# Editing an antibody Fv against a clostridial aspartate dehydrogenase

The target, aspartate dehydrogenase from Clostridia (possibly a single domain): MPLFHREKPIEYDRTRMSPAVRKSICTGEMTLGFIERDTNKFIDFGKARDQADLEAFCRRAGIAEKDLLTIY

The starting Fv, with heavy and light variable domains: VH: EVQLLESGGGLVQPGGSLRLSCAASGFTLSKYLMSWVRQAPGKGLEWVSAISASRGSTYYADSVKGRFTISRDNSKNTLYLQMNSLRAEDTAVYYCVKFLSDPKHPDEWAMESWGRGTTVTVSS VL: QSVLTQPPSVSEAPGQRVTIACSGSSSKNVVGGVSWYQQLPGKAPTLLIYYNNKRASGVSDRFSGSKSGTSASLAISGLQSEDEADYYCAALDLYTPNIVFGGGTKVTVL

Predicted structure:
């Protein structure tokens, strides 16, 4: 059985931040990151090229994909 | 030269339907976020609907959701707004709007170009 | 829903400076860049400022924009009679994503 590929976990303050993808309303470009719940400030973690990037980010952030917020 | 020419406005009774058209020239309509913005007589601007460039995702203001449908025909370079179940409060000038978009700066969008508008009057 | 608040009117003498506030304090979801539009009487709106402080192509440097905290501002320096118009701010709601306009400000040149 080949070992699964392990992504490095992302450390973030789960009490203040939520994982999110920011999607351009104009171009559809996606940026992965974290939104601060009390300010709605977005902290950029890098671009997403495809669905696989989203899935990997969710695994690294320790969330199910359904819990990834979409913001604009 | 960018040009946006709206048509299809007119007088219609409540509950009726109209389809607005916006003929675009000077750019490829499908490469930009496009929108309808309306202005009731003596009132401010109200965003109505948008259709995105890439997959053609559609967005609607709550006041029109379920009654209006935005669409485009890329072969005719034309934007549409199908308006059903019209109400008196839909009376307005309707503007076709092309957005500024810079792929290097996706957050730097704006309502760059506006048509002259077409007037919709909903009255009994 | 998201709301942008503007004063209904401002006025000033020719040559002077006027500022127009645009506040999103009643809508926590409107935190992104602000754009500004001029509507001359009987005309369609035109873009002045986008992303808080960037002038659109062909717009006079008499127009400038800024944003501080939850408030944005449009300034018109060297006020001229042709600046008499309605001015609107706009921004994007973070989640919906509705585009939201302020209520508009009528500028009168005295």
């Amino acid at each position: 059985m080949p070992l699964f590929h392990r992504e490095k976990p992302i450390e973030y303050d789960r009490t203040r931040m939520s994982p999110a993808v920011r999607k351009s309303i104009c171009t559809g470009e996606m940026t992965l990151g974290f939104i601060e719940r009390d300010t709605n400030k977005f902290i950029d973690f890098g671009k997403a090229r495809d669905q696989a990037d989203l899935e990997a980010f969710c695994r690294r952030a320790g969330i199910a994909e359904k819990d990834l917020l979409t913001i604009y | 030269e960018v040009q946006l020419l709206e048509s299809g406005g007119g007088l219609v009774q409540p509950g009726g339907s109209l389809r607005l058209s916006c003929a675009a020239s000077g750019f490829t309509l499908s490469k930009y976020l496009m929108s309808w913005v309306r202005q009731a007589p003596g009132k401010g601007l109200e965003w109505v609907s948008a259709i995105s460039a890439s997959r053609g995702s559609t967005y609607y203001a709550d006041s029109v959701k379920g009654r209006f449908t935005i669409s485009r025909d890329n072969s005719k370079n034309t934007l549409y707004l199908q308006m059903n179940s019209l109400r008196a409060e839909d009376t307005a000038v309707y503007y076709c709007v092309k957005f500024l978009s810079d792929p290097k700066h996706p957050d730097e969008w704006a309502m760059e170009s506006w048509g002259r508008g077409t007037t919709v009057t909903v009255s009994s | 829903q998201s709301v942008l608040t503007q004063p209904p009117s401002v006025s000033e003498a020719p040559g002077q400076r006027v500022t127009i506030a645009c506040s999103g304090s009643s809508s926590k979801n409107v935190v992104g860049g602000v754009s500004w539009y001029q509507q001359l009487p009987g005309k369609a709106p035109t873009l002045l400022i986008y992303y808080n402080n960037k002038r659109a192509s062909g717009v006079s440097d008499r127009f400038s924009g800024s944003k501080s905290g939850t408030s944005a501002s449009l300034a018109i320096s060297g006020l001229q009679s042709e600046d008499e118009a309605d001015y609107y701010c706009a921004a994007l709601d973070l989640y919906t994503p509705n585009i939201v306009f302020g209520g508009g400000t009528k500028v009168t040149v005295l």

The site centers on target Ile25 and Cys26, which meet heavy-chain side chains. Target Arg22 forms a salt bridge with the heavy chain, while the light chain reaches Ile25, Asn40, Ile71 and Tyr72. Numbering runs sequentially along each chain, and residues labeled heavy or light belong to the antibody.

All structures and binding effects here are computed rather than measured, so they may be mistaken. Each mutant is compared with the parent sequence, the best design so far.

## Heavy Y59E, heavy D107S and light D93Y

Heavy Tyr59 rests on target Ile25, heavy Asp107 pairs with Arg22, and light Asp93 grazes Tyr72. Relative to the parent sequence, these edits make the predicted interaction much weaker. No reliable pose emerges. Giving up both an aromatic contact and a salt bridge may be too costly.

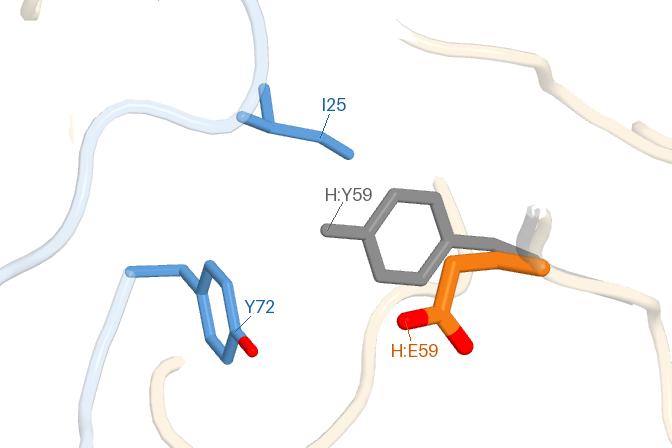
Heavy Y59E, overlaid on the parent pose near target Ile25 and Tyr72, with the old side chain gray, the new one orange and target residues blue. Here and below, any dashes link polar atoms that lie close in one sampled model; the discussion ignores those that don't recur across predictions.

## Heavy F99L, heavy D107H and light V30G

Heavy Phe99 and light Val30 have no lasting target contacts, while heavy Asp107 holds the salt bridge. The predicted binding verdict is roughly neutral. Heavy His107 lies against target Arg22 and Ser24 and hydrogen-bonds to Thr31. However, the pose shifts, and heavy Leu33 and Tyr59 lose contacts with Cys26 and Ile25, so gains and losses may cancel.

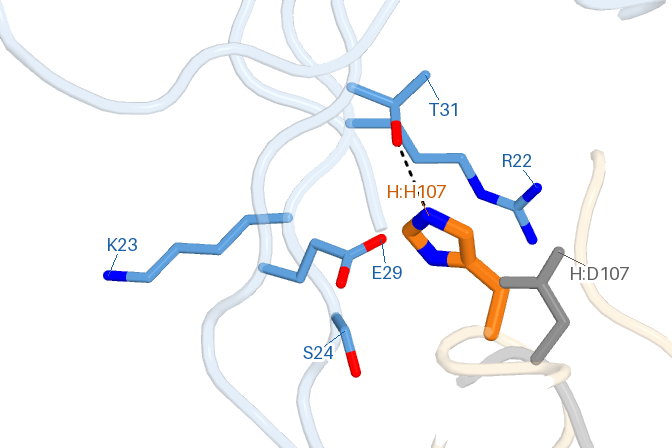
Heavy D107H beside target Arg22, Ser24 and Thr31.

## Light G33P

Light Gly33, in CDR-L1, does not engage the target. In this mutant, modelled recognition is about equal to that of the parent sequence. Proline makes no contact either, and the loop apparently tolerates its stiffer backbone.

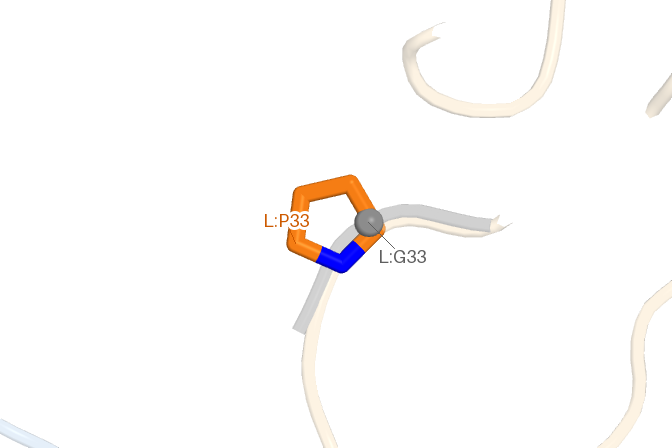
Light G33P, with no target residue close enough to draw.

## Light D93V

Light Asp93, in CDR-L3, only brushes target Tyr72. The edit is predicted to be affinity-reducing. Valine is just as peripheral, but light Val31 loses its packing on target Asn40. The effect may be indirect, through loop shape.

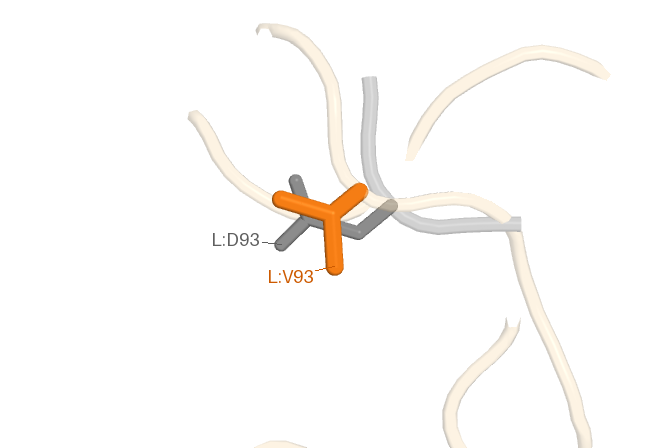
Light D93V, with no target residue within drawing range.

## Heavy S54V and light P97T

Heavy Ser54 skims target Thr27 and Gly28, and light Pro97 sits against Ile25 and Tyr72. With these edits, affinity will probably drop sharply. The complex cannot be modelled with confidence. Proline may supply both loop rigidity and nonpolar packing, though the valine could also be responsible.

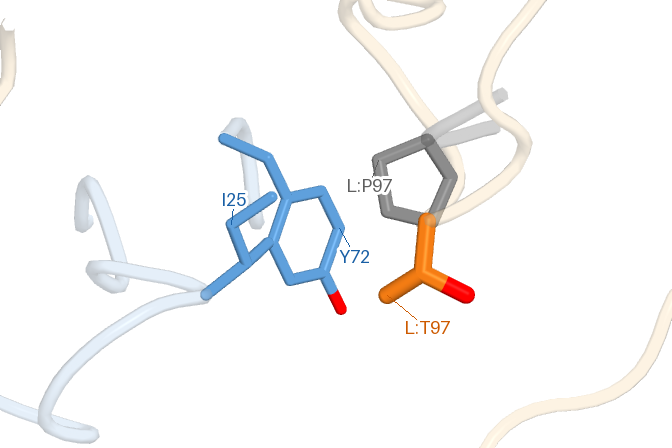
Light P97T beside target Ile25 and Tyr72.

## Heavy Y59H, light N29V and light V31I

Heavy Tyr59 covers target Ile25, while light Val31 packs against Asn40 and light Asn29 just reaches it. This mutant is expected to bind about as well as the parent sequence. Light Ile31 extends to target Arg22, but heavy His59 and light Val29 lose touch with the target. In the shifted pose, new contacts from heavy Pro106 may offset lost packing on Cys26.

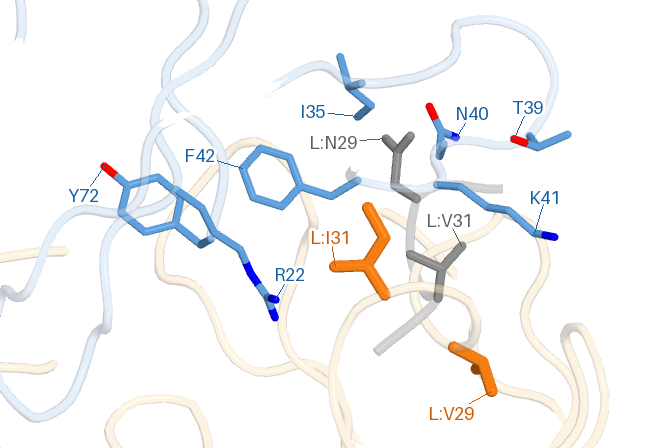
Light V31I and N29V near target Arg22 and Asn40.

## Heavy L33K, heavy D107G and light Y95N

Heavy Leu33 packs against target Ile25 and Cys26, heavy Asp107 pairs with Arg22, and light Tyr95 leans on Ile71. These edits make the computed interaction far weaker, leaving no dependable pose. Placing a charge against a nonpolar patch while removing two other contacts is a plausible cause.

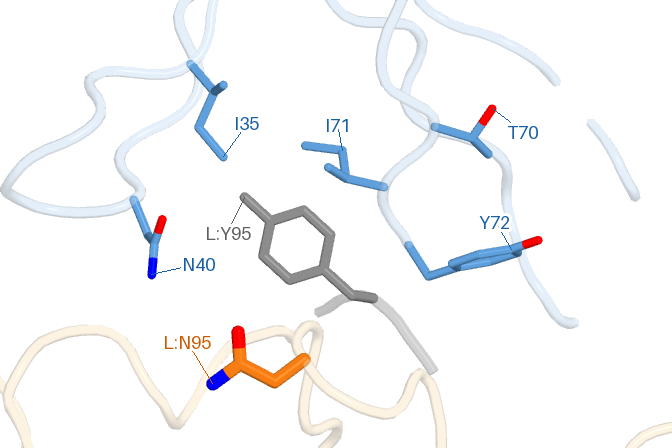
Light Y95N, overlaid on the parent pose near target Asn40, Ile71 and Tyr72.

## Heavy L33W, heavy P106Y and light L94Q

Heavy Leu33 covers target Ile25 and Cys26, and heavy Pro106 grazes Ser24. Light Leu94 touches Asn40 and Ile71 and shares a backbone hydrogen bond with Tyr72. The predicted verdict on binding is unfavorable.

All three replacements add contacts: heavy Trp33 bonds to the target backbone, heavy Tyr106 reaches Phe42, and light Gln94 bonds to Arg22. Yet the pose shifts and earlier packing on Ile25, Cys26 and Asn40 is lost. A larger set of contacts need not mean a better fit.

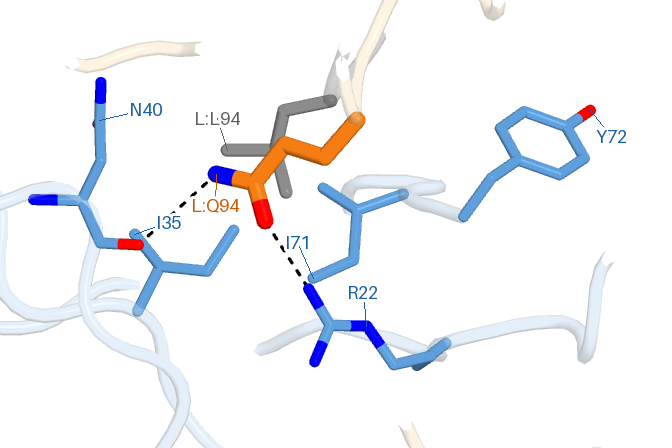
Light L94Q among target Arg22, Asn40, Ile71 and Tyr72.

## Light G32N and light T96K

Neither light Gly32 nor light Thr96 makes a stable target contact. Predicted recognition improves, and this mutant becomes the parent sequence. Light Asn32 hydrogen-bonds to target Arg22 and the backbone of Tyr72, whereas light Lys96 only grazes Tyr72. An amide can both donate and accept hydrogen bonds, so this bridge is the likelier source of the gain, although the edits arrive together.

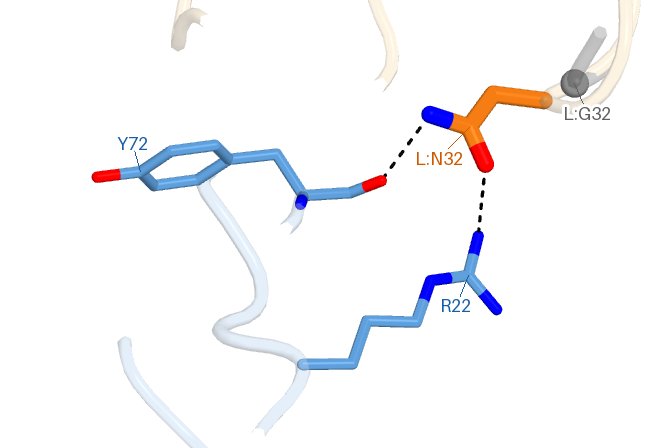
Light G32N with target Arg22 and Tyr72.

## Light V31E and light N32I

Light Val31 now only brushes target Asn40, and light Asn32 links Arg22 to Tyr72. The pair is predicted to be strongly affinity-reducing. Isoleucine's side chain cannot hydrogen-bond, light Glu31 adds no firm contact, and light Ser27 loses bonds to target Thr39 and Asn40. Dismantling this polar network probably explains the decline.

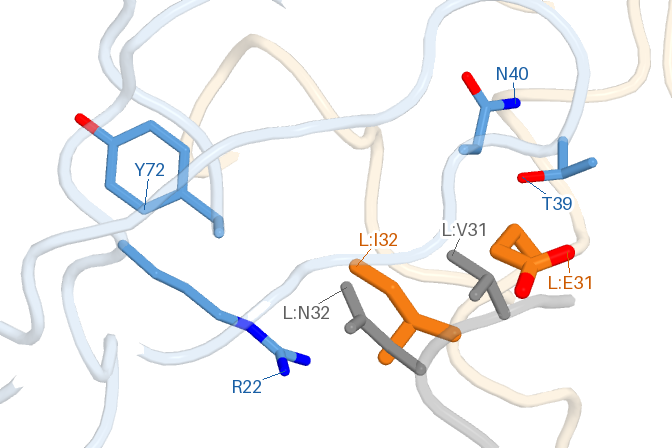
Light N32I and V31E near target Arg22, Asn40 and Tyr72.

## Heavy L33G, heavy S54K and heavy D107H

Heavy Leu33 lies on target Ile25 and Cys26, heavy Ser54 has no stable partner, and heavy Asp107 pairs with Arg22. Affinity will probably increase, and all three edits enter the parent sequence.

Heavy Gly33 and Lys54 form backbone hydrogen bonds with target Cys26 and Thr27, respectively, and the lysine adds a salt bridge to Glu29. Heavy His107 packs along Arg22 to Ser24 and bonds to Thr31. Removing the leucine may let the target loop settle closer, as heavy Ala53 and Phe99 also gain contacts there. No edit earns individual credit, and D107H appeared earlier in a neutral mutant.

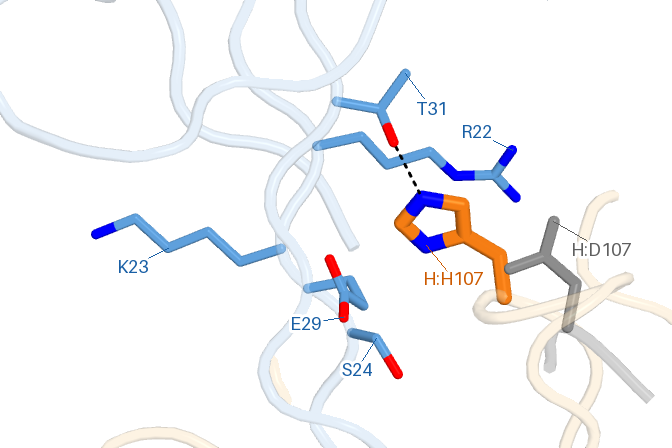
Heavy D107H against target Arg22, Lys23, Ser24 and Thr31.

## Light D93L

Light Asp93 still makes only glancing contact with target Tyr72. The mutant is expected to surpass the parent sequence in binding, and so replaces it. Leucine touches Tyr72 just as lightly, so contacts do not explain the gain. Nor is simply removing the charge a sufficient explanation, since valine fared worse in an earlier background.

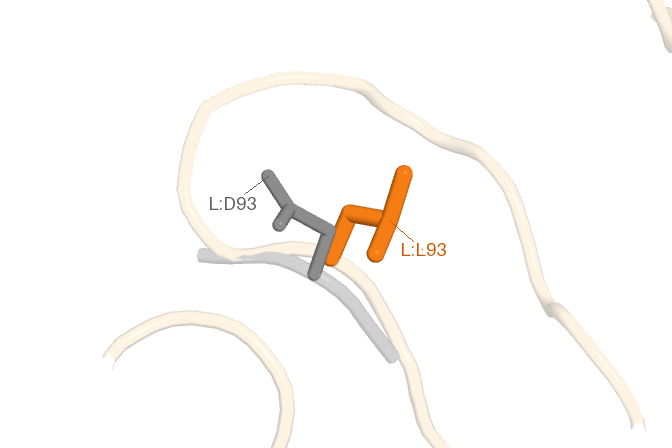
Light D93L, with no target residue near enough to show.

## Heavy G33I, heavy R55N and light P97M

Heavy Gly33 bonds to the backbone of target Cys26, heavy Arg55 bonds to those of Gly28 and Arg49, and light Pro97 rests on Tyr72. These edits weaken the modelled interaction. Heavy Ile33 and light Met97 gain packing on Ile25, but heavy positions 33, 53, 54 and 55 all lose hydrogen bonds to the target backbone. The added packing apparently cannot compensate.

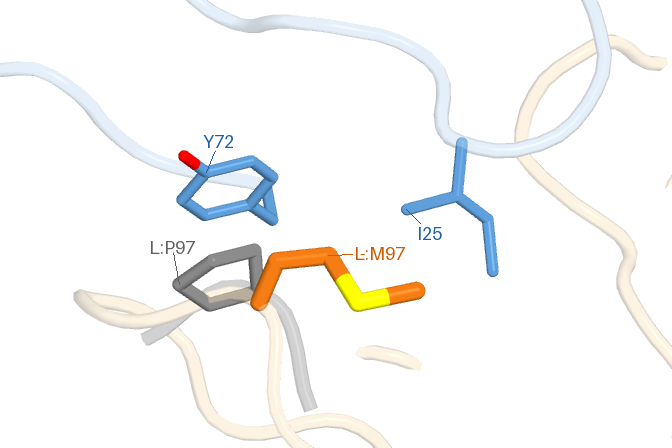
Light P97M beside target Ile25 and Tyr72.

## Heavy Y32E and light S27R

Heavy Tyr32 grazes target Cys26, and light Ser27 grazes Asn40. The computed binding verdict is essentially neutral. Heavy Glu32 stays marginal and light Arg27 only brushes target Asp38, although light Tyr95 gains a bond to Asn40. Both new charges probably sit too far out to matter.

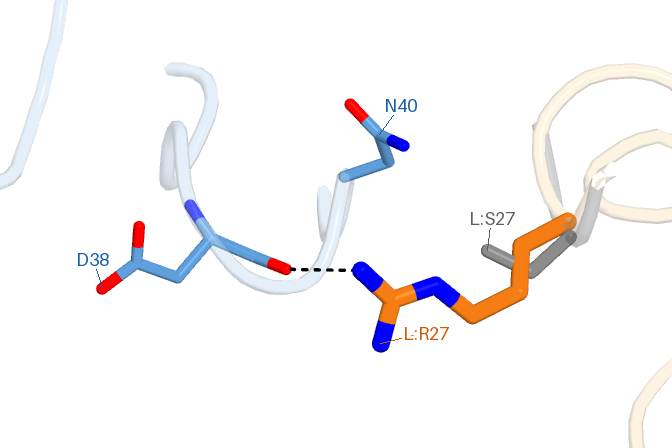
Light S27R near target Asp38 and Asn40.

## Heavy H107D and light N32G

Heavy His107 contacts target Arg22 to Ser24 and Thr31, and light Asn32 bridges Arg22 and Tyr72. With both returned to their starting residues, predicted recognition is poorer than in the parent sequence. Heavy Asp107 restores the salt bridge, but light Gly32 contacts nothing. One ion pair seems to be worth less than the hydrogen bonds and packing it replaces.

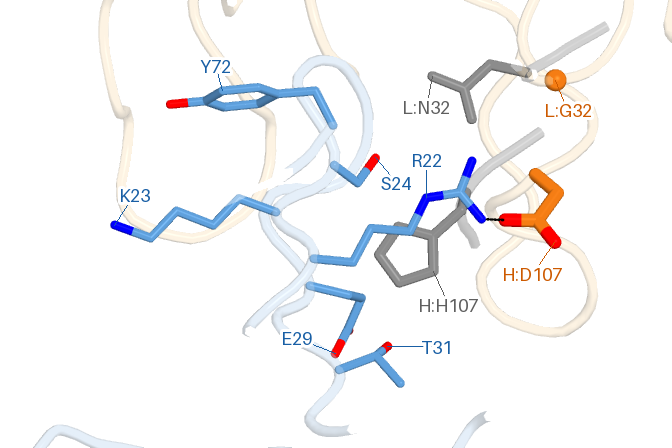
Heavy H107D and light N32G near target Arg22, Ser24, Thr31 and Tyr72.

## The final design

The best design overall carries heavy L33G, S54K and D107H with light G32N, D93L and T96K. It has a confidently modelled interface and is predicted to bind far better than the starting Fv.

Its sequence: VH: EVQLLESGGGLVQPGGSLRLSCAASGFTLSKYGMSWVRQAPGKGLEWVSAISAKRGSTYYADSVKGRFTISRDNSKNTLYLQMNSLRAEDTAVYYCVKFLSDPKHPHEWAMESWGRGTTVTVSS VL: QSVLTQPPSVSEAPGQRVTIACSGSSSKNVVNGVSWYQQLPGKAPTLLIYYNNKRASGVSDRFSGSKSGTSASLAISGLQSEDEADYYCAALLLYKPNIVFGGGTKVTVL

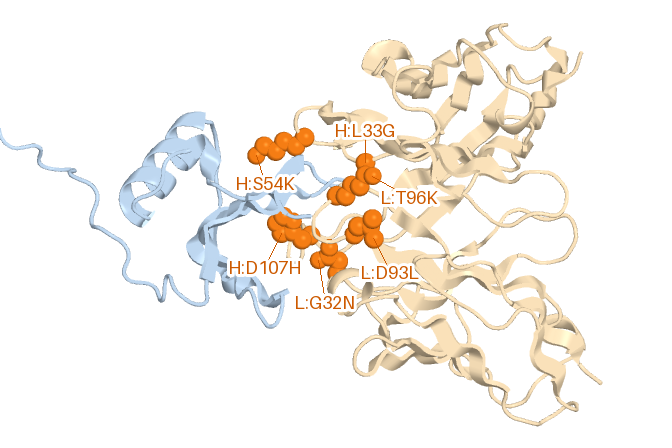
The final complex, with the target pale blue, the binder pale orange and side chains that differ from the start as orange spheres.

## What this target wants from a binder

Along target Cys26 to Glu29, the predictions favor a close backbone fit, here provided by heavy Gly33, Ala53, Lys54 and Arg55, with the lysine's positive charge facing Glu29. Around Arg22, they favor neutral hydrogen-bonding side chains: light Asn32 bridging to Tyr72 and heavy His107 reaching Thr31.

Target Ile25, Ile71 and Tyr72 suit nonpolar or aromatic partners, supplied by heavy Tyr59 and light Leu92, Leu94, Tyr95 and Pro97. At light 93, leucine is favored for reasons that remain unclear.

The predictions argue against valine at light 93, losing the amide at light 32, bulky or charged replacements at heavy 33, and stripping several established contacts at once. Most of these warnings come from combined edits, so they apply more firmly to the combinations than to any single residue.